Mutating an antibody against a DUF1330 protein

The surface covered by the antibody was made mostly of loops, with the edge of a helix beside them, and carried both acidic and basic side chains. It belonged to a DUF1330 domain-containing protein from Pseudomonadota. All structures and outcomes here were computed, with binding judged from models of the complex and never measured.

Target sequence: MHLIEILLPLRDADGEAFPAEYYDDLAQHLTDKFGGVTSFLRAPAEGRWHGGGATQREDIAVMEVMARSFDREWWAALKNELTAKFRQEELIVRCQMVELL

Starting antibody, heavy-chain and light-chain variable domains: VH: QVQLQQSGPGLVKPSQTLSLTCGISGDSISRDDDSWNWLRQSPSRGLEWLGRTYVGSRRFNDYAVSMKSRITINPDTSRNQFSLQLNSVTPEDTAVYYCARRKVVRIGGIQRVKMVWGRGTLVTVSS VL: QSVLTQPPSASGTPGQRVTISCSGSSSNIGSFSVNWYQQVPGKPPKLLIYYSDQRPSGVSDRFSGSKSGTSASLAISGLQSEDEADYYCEAKDYRSGGRVFGGGTKLTVL

Predicted complex (target, then binder):
Amino acid sequence: MHLIEILLPLRDADGEAFPAEYYDDLAQHLTDKFGGVTSFLRAPAEGRWHGGGATQREDIAVMEVMARSFDREWWAALKNELTAKFRQEELIVRCQMVELL
Amino acid sequence: QVQLQQSGPGLVKPSQTLSLTCGISGDSISRDDDSWNWLRQSPSRGLEWLGRTYVGSRRFNDYAVSMKSRITINPDTSRNQFSLQLNSVTPEDTAVYYCARRKVVRIGGIQRVKMVWGRGTLVTVSS
Amino acid sequence: QSVLTQPPSASGTPGQRVTISCSGSSSNIGSFSVNWYQQVPGKPPKLLIYYSDQRPSGVSDRFSGSKSGTSASLAISGLQSEDEADYYCEAKDYRSGGRVFGGGTKLTVL
Repeated sequence: MHLIEILLPLRDADGEAFPAEYYDDLAQHLTDKFGGVTSFLRAPAEGRWHGGGATQREDIAVMEVMARSFDREWWAALKNELTAKFRQEELIVRCQMVELL
Repeated sequence: QVQLQQSGPGLVKPSQTLSLTCGISGDSISRDDDSWNWLRQSPSRGLEWLGRTYVGSRRFNDYAVSMKSRITINPDTSRNQFSLQLNSVTPEDTAVYYCARRKVVRIGGIQRVKMVWGRGTLVTVSS
Repeated sequence: QSVLTQPPSASGTPGQRVTISCSGSSSNIGSFSVNWYQQVPGKPPKLLIYYSDQRPSGVSDRFSGSKSGTSASLAISGLQSEDEADYYCEAKDYRSGGRVFGGGTKLTVL
């Protein structure tokens, strides 16, 4: 089983919350494809940006899916779409192998 | 104090490129919390936001969808300025053009916004 | 046509309270905060309200902003002759890509 996590900002560069539809549409899309999604807020420790040097203290939304297979091309396309939508230089999408007991 | 000094020709012929420059004095263009904006104002269209650039640790340009095919905003950090280029102009592009800095400042978890505007440059598009 | 709708004019007498409305949609005011600008003839706009209800330093507390649903309001209490100006609302809009303005309201102090 693959655990895939999408790390999303809660505020844009203007300090405004992104529209709720951005998160709702993504959650619906992931549910339609993988049968479910878990979303939660991760308490801010530090959000660090490559090349920025400054530590930013922001809440991050995390969306998780469990998948039996990992289609790298599909996830790369989604990452690129989300990177543009959330106006990020590079959005984090990460995958790890997990065993269900 | 931060001041914005606009320069560029006031008359441009149709189909040519409109080019304006906004010079910054009293601060650096390369601040993380600043966006550098171009706007315009005309009697027929009112106020319009054209686009912006971020130059600090985040480098990102953002353009109005209606302008995306014709507009370029370029920072020049060595000269502490940023430019507007608008291609293929028509008389409908006649307006007063403004540059502006929008700064988001965080103090004790509170976000505040400050803005500084250039004086404006009237650009007439006519033969 | 402006994306946000404002009345083209408003008026009041010194000391009165005047409100200026701004109507938008779910893709702008319904999703994002509203900013207000004051423009005196011959000068660039000046930021008056940001994040819907916050004032920059140097802006009188006679100015206040609010929003509800897809509409916003600027209130000016204790109206003064120097308040005579054009007022613009503005918000981000995720459909048109960027920031959109109202058509402006000319405030006359009688």

Residues were numbered sequentially along each chain, without an antibody numbering scheme. Each candidate was made from the baseline, the best design up to that point, and compared with it. The starting antibody could not be placed reliably on the target, so its residues had no known contacts.

The first candidate changed heavy-chain Arg58 to Lys and Phe60 to Leu, both in CDR-H2. The pair was predicted to be tolerated, with no real gain, and the baseline stayed. Lysine preserved the charge and leucine the hydrophobic character, but the placement remained uncertain.

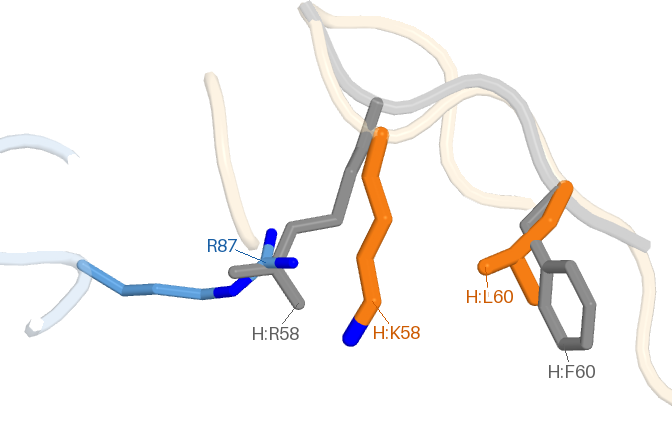
Heavy-chain Arg58 to Lys and Phe60 to Leu are shown near target Arg87, with old side chains gray, new ones orange and target residues blue. Only one of the repeated predictions is pictured each time, with dashes for its possible hydrogen bonds; a bond that most other predictions lack is treated as absent in the text.

Next came heavy-chain Ser57 to Phe in CDR-H2 and light-chain Ser33 to His in CDR-L1. The modelled interaction got weaker, and both serines were kept. Each mutation put a ring in place of a small hydroxyl group, though no dependable model showed whether the bulk mattered.

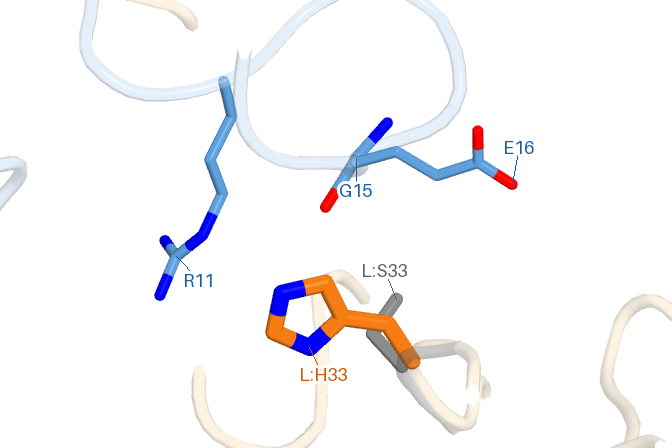
Light-chain Ser33 to His is shown with target Arg11, Gly15 and Glu16.

Heavy-chain Phe60 to Leu was then paired with light-chain Phe32 to Met in CDR-L1. This was computed to be unfavorable and was dropped. Two aromatic rings had become more flexible hydrophobic groups, and the antibody still had no settled position.

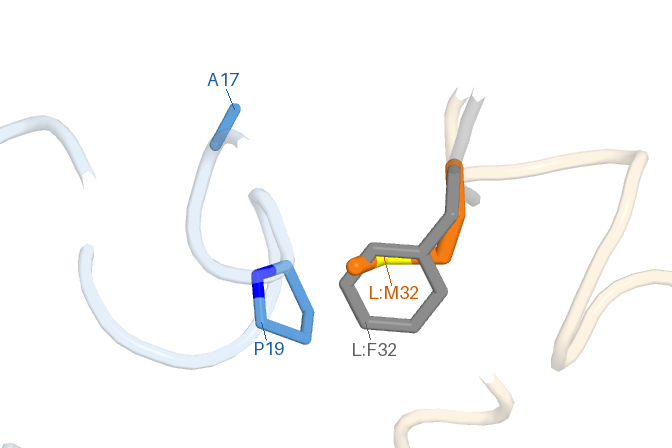
Light-chain Phe32 to Met appears with target Ala17 and Pro19.

Another candidate combined heavy-chain Tyr54 to Ser in CDR-H2 with light-chain Lys92 to Leu in CDR-L3. It was predicted to be damaging and was set aside. It gave up a ring and a positive charge, but there were no reliable contacts to tie the result to either.

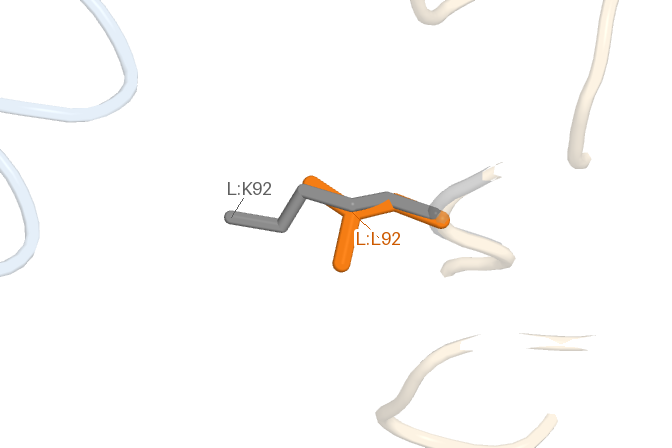
Light-chain Lys92 to Leu is shown, with no target residue close enough to draw.

Within CDR-L1, light-chain Ser31 went to Arg and Phe32 to Asn. The modelled interaction weakened, leaving the baseline as it was. The loop had become more polar and more positive without finding a clear place on the target.

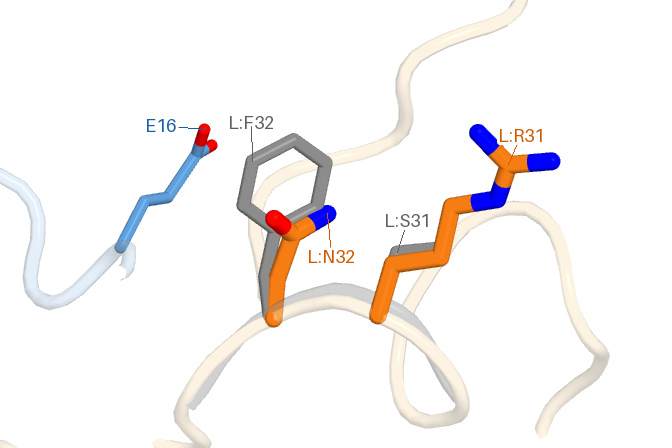
Light-chain Ser31 to Arg and Phe32 to Asn are drawn with target Glu16.

Light-chain Tyr51 to Glu, in CDR-L2, came together with light-chain Lys92 to His. The combination was computed to be unfavorable and was not kept. Both mutations shifted the charge toward negative, which might suit an acidic patch poorly, although the model was too uncertain to show this.

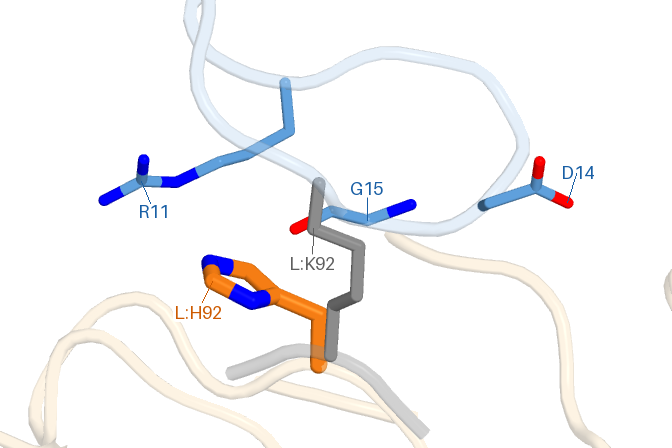
Light-chain Lys92 to His is shown with target Arg11, Asp14 and Gly15.

Two arginines changed next, heavy-chain Arg102 to Gly in CDR-H3 and light-chain Arg99 to Lys in CDR-L3. The predicted effect was damaging, so both arginines stayed. Glycine removed a whole charged side chain, whereas lysine kept the charge; their effects could not be separated, and the placement was again unclear.

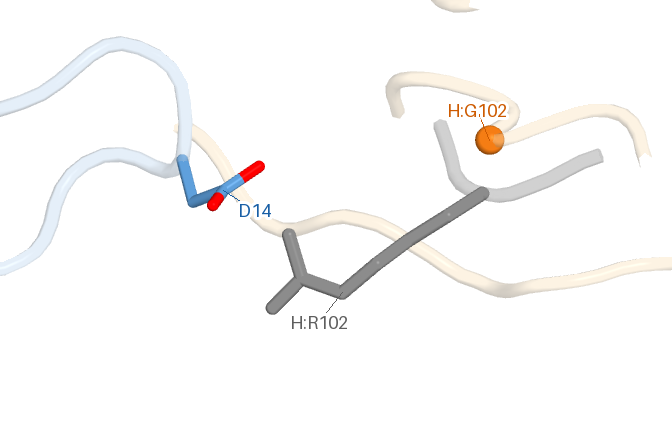
Heavy-chain Arg102 to Gly is drawn with target Asp14.

Heavy-chain Ser57 to Tyr was tried with light-chain Tyr94 to Thr in CDR-L3. The modelled interaction was about unchanged, and the baseline remained. This model could be interpreted: the new tyrosine only grazed target Arg87, and the threonine made no lasting contact.

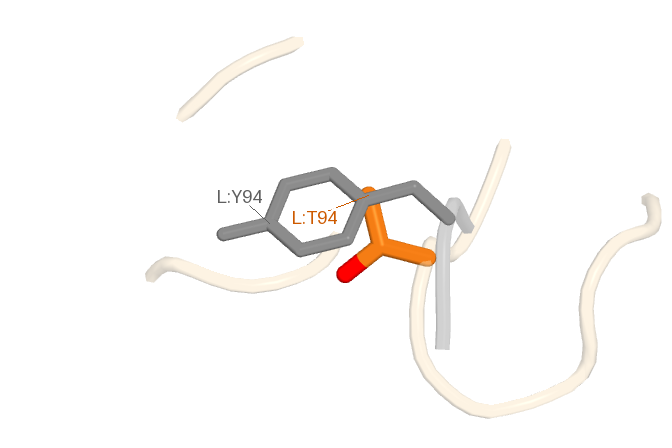
Light-chain Tyr94 to Thr is shown, with no target residue within drawing distance.

Light-chain Tyr51 to Arg and Tyr94 to Phe followed. They were computed to be unfavorable and were discarded. One added a charge and the other removed a hydroxyl, but no trustworthy arrangement emerged to explain the result.

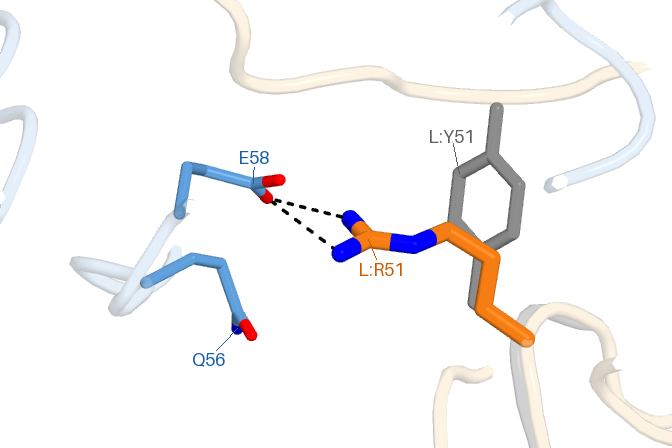
Light-chain Tyr51 to Arg appears with target Gln56 and Glu58.

Light-chain Phe32 to Met returned, now with light-chain Gly97 to Gln in CDR-L3. The pair was predicted to be advantageous and became the baseline. The antibody now had a defined position, with Met32 against target Glu16 and Pro19, and Gln97 against target Arg87. Flexible methionine may have fitted around the proline ring, while glutamine offered reach that glycine lacked. Met32 had been part of an unfavorable pair earlier, so the gain could not be assigned to it alone.

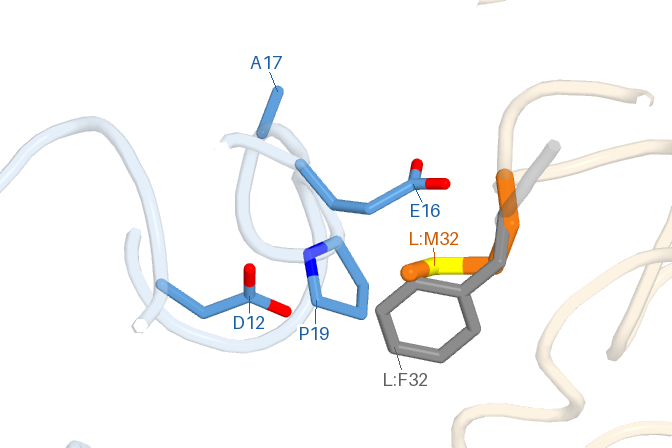
Light-chain Phe32 to Met is shown among target Asp12, Glu16, Ala17 and Pro19.

The next candidate changed heavy-chain Phe60 to Lys and light-chain Gln97 to Tyr. Both old residues rested against target Arg87. The modelled interaction got much weaker, and the candidate was rejected. The defined position was lost as well. Lysine may have been repelled by the arginine, or tyrosine may have been too bulky for the space beside it.

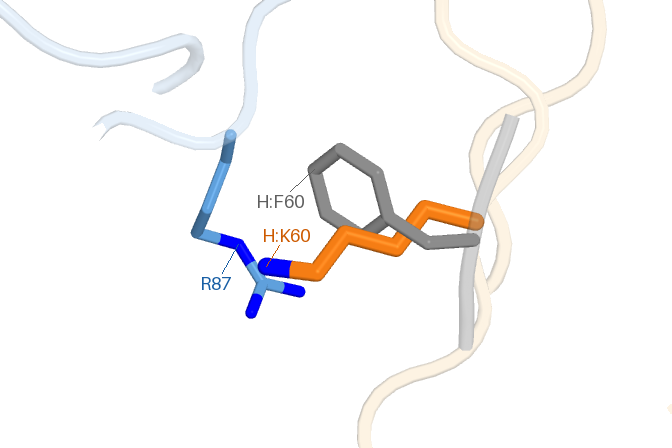
Heavy-chain Phe60 to Lys is overlaid on the baseline complex beside target Arg87.

Heavy-chain Phe60 to Trp was combined with light-chain Tyr94 to Val. Phe60 lay on target Arg87, while Tyr94 covered target Pro19, Glu21 and Tyr22 and hydrogen-bonded to Glu21. This was predicted to be severely damaging, and the baseline held. The antibody again could not be placed. Valine had neither the reach nor the hydroxyl of tyrosine, and tryptophan may have crowded its site; either could have been responsible.

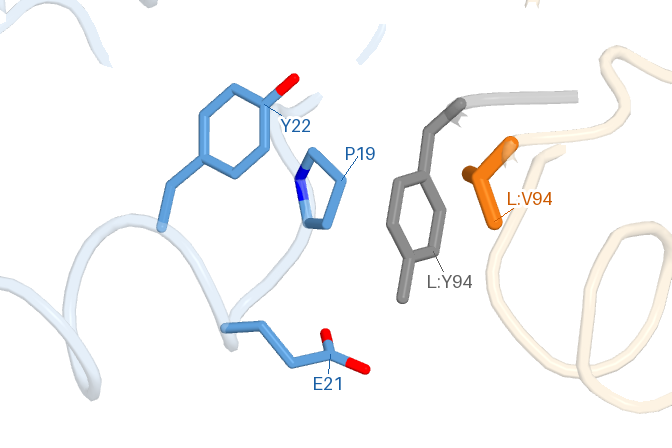
Light-chain Tyr94 to Val is overlaid on the baseline complex with target Pro19, Glu21 and Tyr22.

Then came heavy-chain Gln111 to Leu in CDR-H3 and light-chain Arg95 to Ile in CDR-L3. Gln111 only brushed target Arg11, Gly15 and Glu58, and Arg95 had no regular partner on the target. The result was computed to be favorable, and both mutations were carried forward. Leu111 settled against Arg11 and Gly15, plausibly because the hydrocarbon stem of arginine and the exposed backbone of glycine suit a nonpolar neighbor. Ile95 made no lasting contact, so any contribution from it was probably indirect.

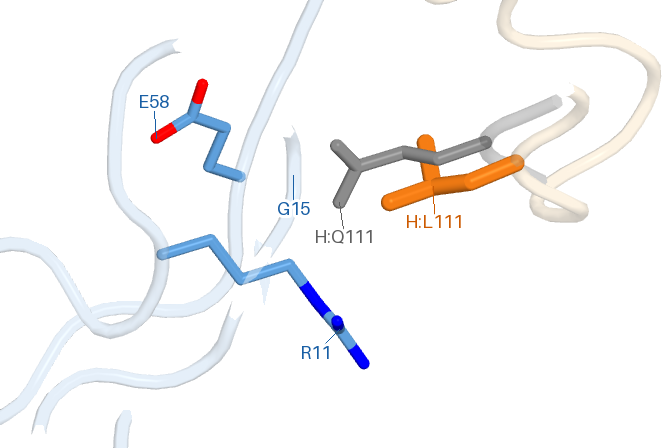
Heavy-chain Gln111 to Leu is drawn with target Arg11, Gly15 and Glu58.

In CDR-H2, heavy-chain Val55 went to Phe and Phe60 to Leu. Val55 had no consistent target contact, and Phe60 sat against target Arg87. The modelled interaction got stronger, making this the new baseline. Leu60 kept the contact with Arg87, and Phe55 likewise engaged nothing steadily. Heavy-chain Arg58 came to rest on target Gln88, but heavy-chain Tyr54 lost a hydrogen bond to target Asp14, and heavy-chain Arg52 came near the like charge of Arg87. These mixed changes did not clearly explain the gain. Leu60 had brought no improvement in its earlier pairings, which suggested that context mattered.

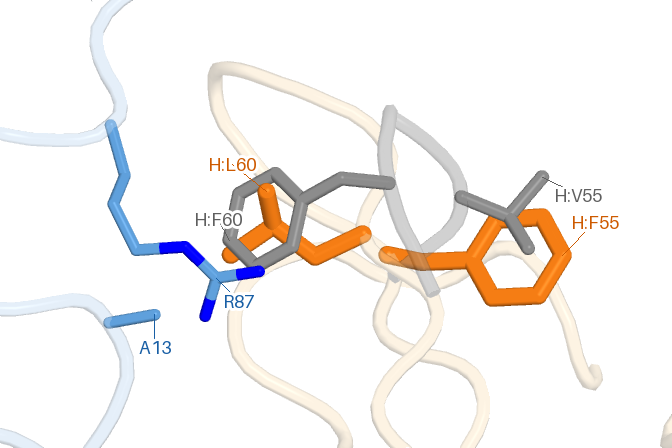
Heavy-chain Val55 to Phe and Phe60 to Leu are shown with target Ala13 and Arg87.

Heavy-chain Arg102 to Asn was paired with light-chain Tyr94 to Phe. Arg102 formed a salt bridge with target Asp14 and hydrogen-bonded to its backbone; Tyr94 lay on target Pro19 and Tyr22 and hydrogen-bonded to Glu21. The candidate was predicted to be damaging and was not adopted. Asn102, shorter and neutral, hardly reached Asp14. Phe94 touched Pro19 and Glu21 but lacked the hydroxyl for a hydrogen bond. Light-chain Lys92 gained packing on Asp14, while heavy-chain Arg58 and Leu60 lost theirs on target Gln88 and Arg87. The missing polar bonds were a likely cause.

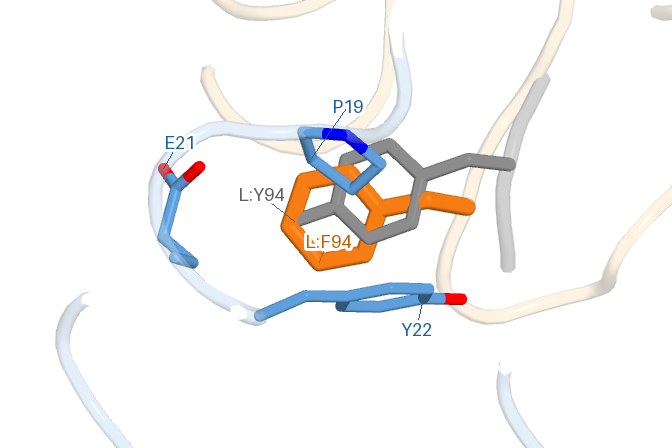
Light-chain Tyr94 to Phe appears with target Pro19, Glu21 and Tyr22.

Another candidate changed light-chain Tyr51 to Arg and Tyr94 to Ser. Tyr51 hydrogen-bonded to the backbone of target Asp14 and lay against Gly15, while Tyr94 held its place at target Pro19, Glu21 and Tyr22. The pair was computed to be strongly unfavorable, so both tyrosines stayed. Arg51 ended up near the positive charge of target Arg11, and Ser94 made no lasting contact. The antibody shifted, costing heavy-chain Leu111 its contact with Gly15 and light-chain Gln97 a hydrogen bond to target Arg87. Repulsion and lost ring contacts may both have contributed.

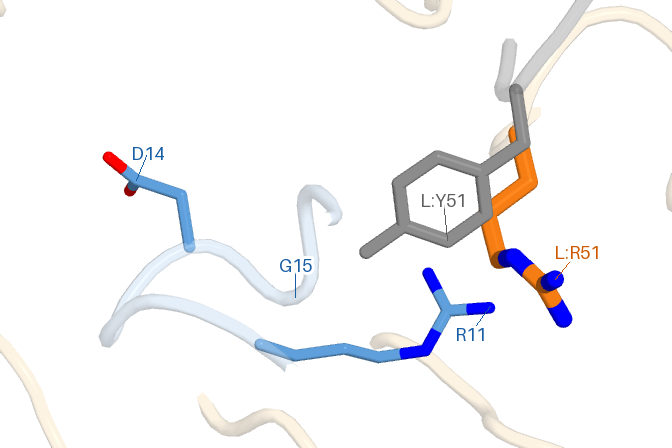
Light-chain Tyr51 to Arg is shown with target Arg11, Asp14 and Gly15.

Heavy-chain Asn61 to Pro, in CDR-H2, came with heavy-chain Leu111 to Arg. Asn61 touched target Arg87 only lightly, and Leu111 rested on target Arg11 and Gly15. The modelled interaction got weaker, and the baseline was retained. The backbone of Pro61 hydrogen-bonded to Arg87, and its loop gained contacts with target Ala13, Gln88 and Glu89. Arg111 kept the packing but brought a positive charge next to Arg11, and light-chain Lys92 lost its salt bridge to target Asp14. The electrostatic costs perhaps outweighed the added contacts.

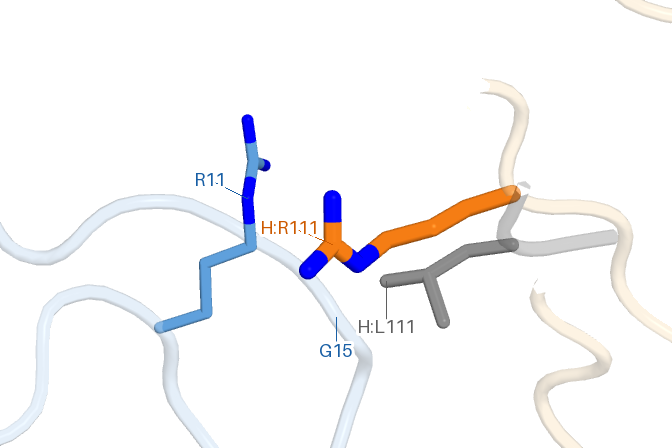
Heavy-chain Leu111 to Arg is drawn with target Arg11 and Gly15.

Heavy-chain Asp33 to Gly, in CDR-H1, was combined with heavy-chain Arg58 to Lys. Asp33 had no steady contact, whereas Arg58 lay against target Arg87 and Gln88 and hydrogen-bonded to the Gln88 backbone. This was predicted to be advantageous, and both mutations were kept. Lys58 rested on Gln88 and Glu89, and Gly33 did not engage the target. Moving a positive charge from Arg87 toward a glutamate may have helped, although heavy-chain Arg106 lost a salt bridge with target Glu58 and neither mutation was tested alone.

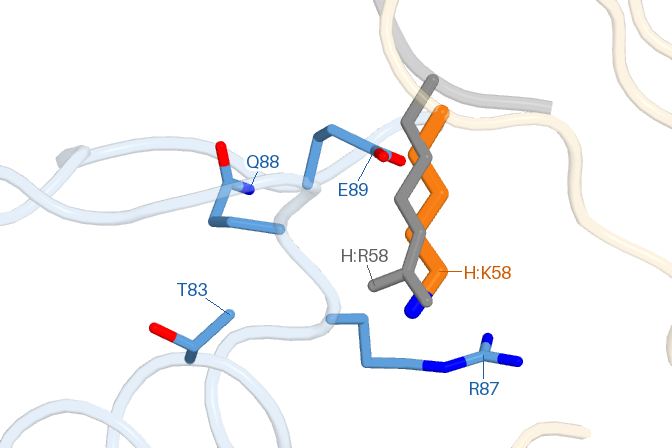
Heavy-chain Arg58 to Lys is shown with target Thr83, Arg87, Gln88 and Glu89.

That candidate was the best overall. It carried heavy-chain Gly33, Phe55, Lys58, Leu60 and Leu111, and light-chain Met32, Ile95 and Gln97. Its predicted interaction was far stronger than that of the start, though confidence in the interface was only moderate.

Final antibody: VH: QVQLQQSGPGLVKPSQTLSLTCGISGDSISRDGDSWNWLRQSPSRGLEWLGRTYFGSKRLNDYAVSMKSRITINPDTSRNQFSLQLNSVTPEDTAVYYCARRKVVRIGGILRVKMVWGRGTLVTVSS VL: QSVLTQPPSASGTPGQRVTISCSGSSSNIGSMSVNWYQQVPGKPPKLLIYYSDQRPSGVSDRFSGSKSGTSASLAISGLQSEDEADYYCEAKDYISQGRVFGGGTKLTVL

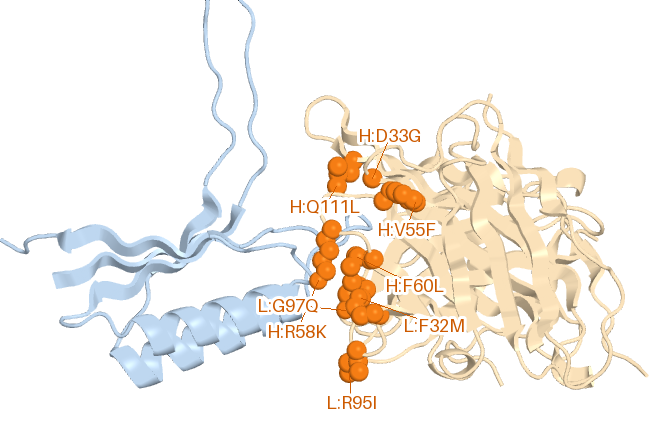
The whole final complex is shown with the target pale blue, the antibody pale orange and side chains that differ from the start as orange spheres.

Taken together, the predictions favored positive side chains around target Asp14. Heavy-chain Arg52 and Arg102 and light-chain Lys92 and Arg99 formed salt bridges to it, and Lys92 also paired with target Asp12. Light-chain Tyr51 bonded to the Asp14 backbone, while heavy-chain Tyr54 and Val104 packed on target Ala13 and Asp14, respectively. Beside this patch, target Arg11 and Gly15 suited a nonpolar leucine at heavy-chain 111.

Toward the helix, the models favored methionine at light-chain 32 against target Glu16 and Pro19, a hydrogen-bonding serine at light-chain 33 for Glu16, and tyrosine at light-chain 94, with its ring on Pro19 and Tyr22 and its hydroxyl available to Glu21. Target Arg87 was met by leucine at heavy-chain 60, a hydrogen-bonding glutamine at light-chain 97 and a salt bridge from heavy-chain framework Asp62, with heavy-chain Lys58 alongside on target Gln88 and Glu89.

The predictions argued against new positive charges facing target Arg11 or Arg87, against removing positive charges around Asp14, and against replacing light-chain Tyr51 or Tyr94 once the antibody had settled. Because every mutation came with a partner, these preferences remained inferences from pairs.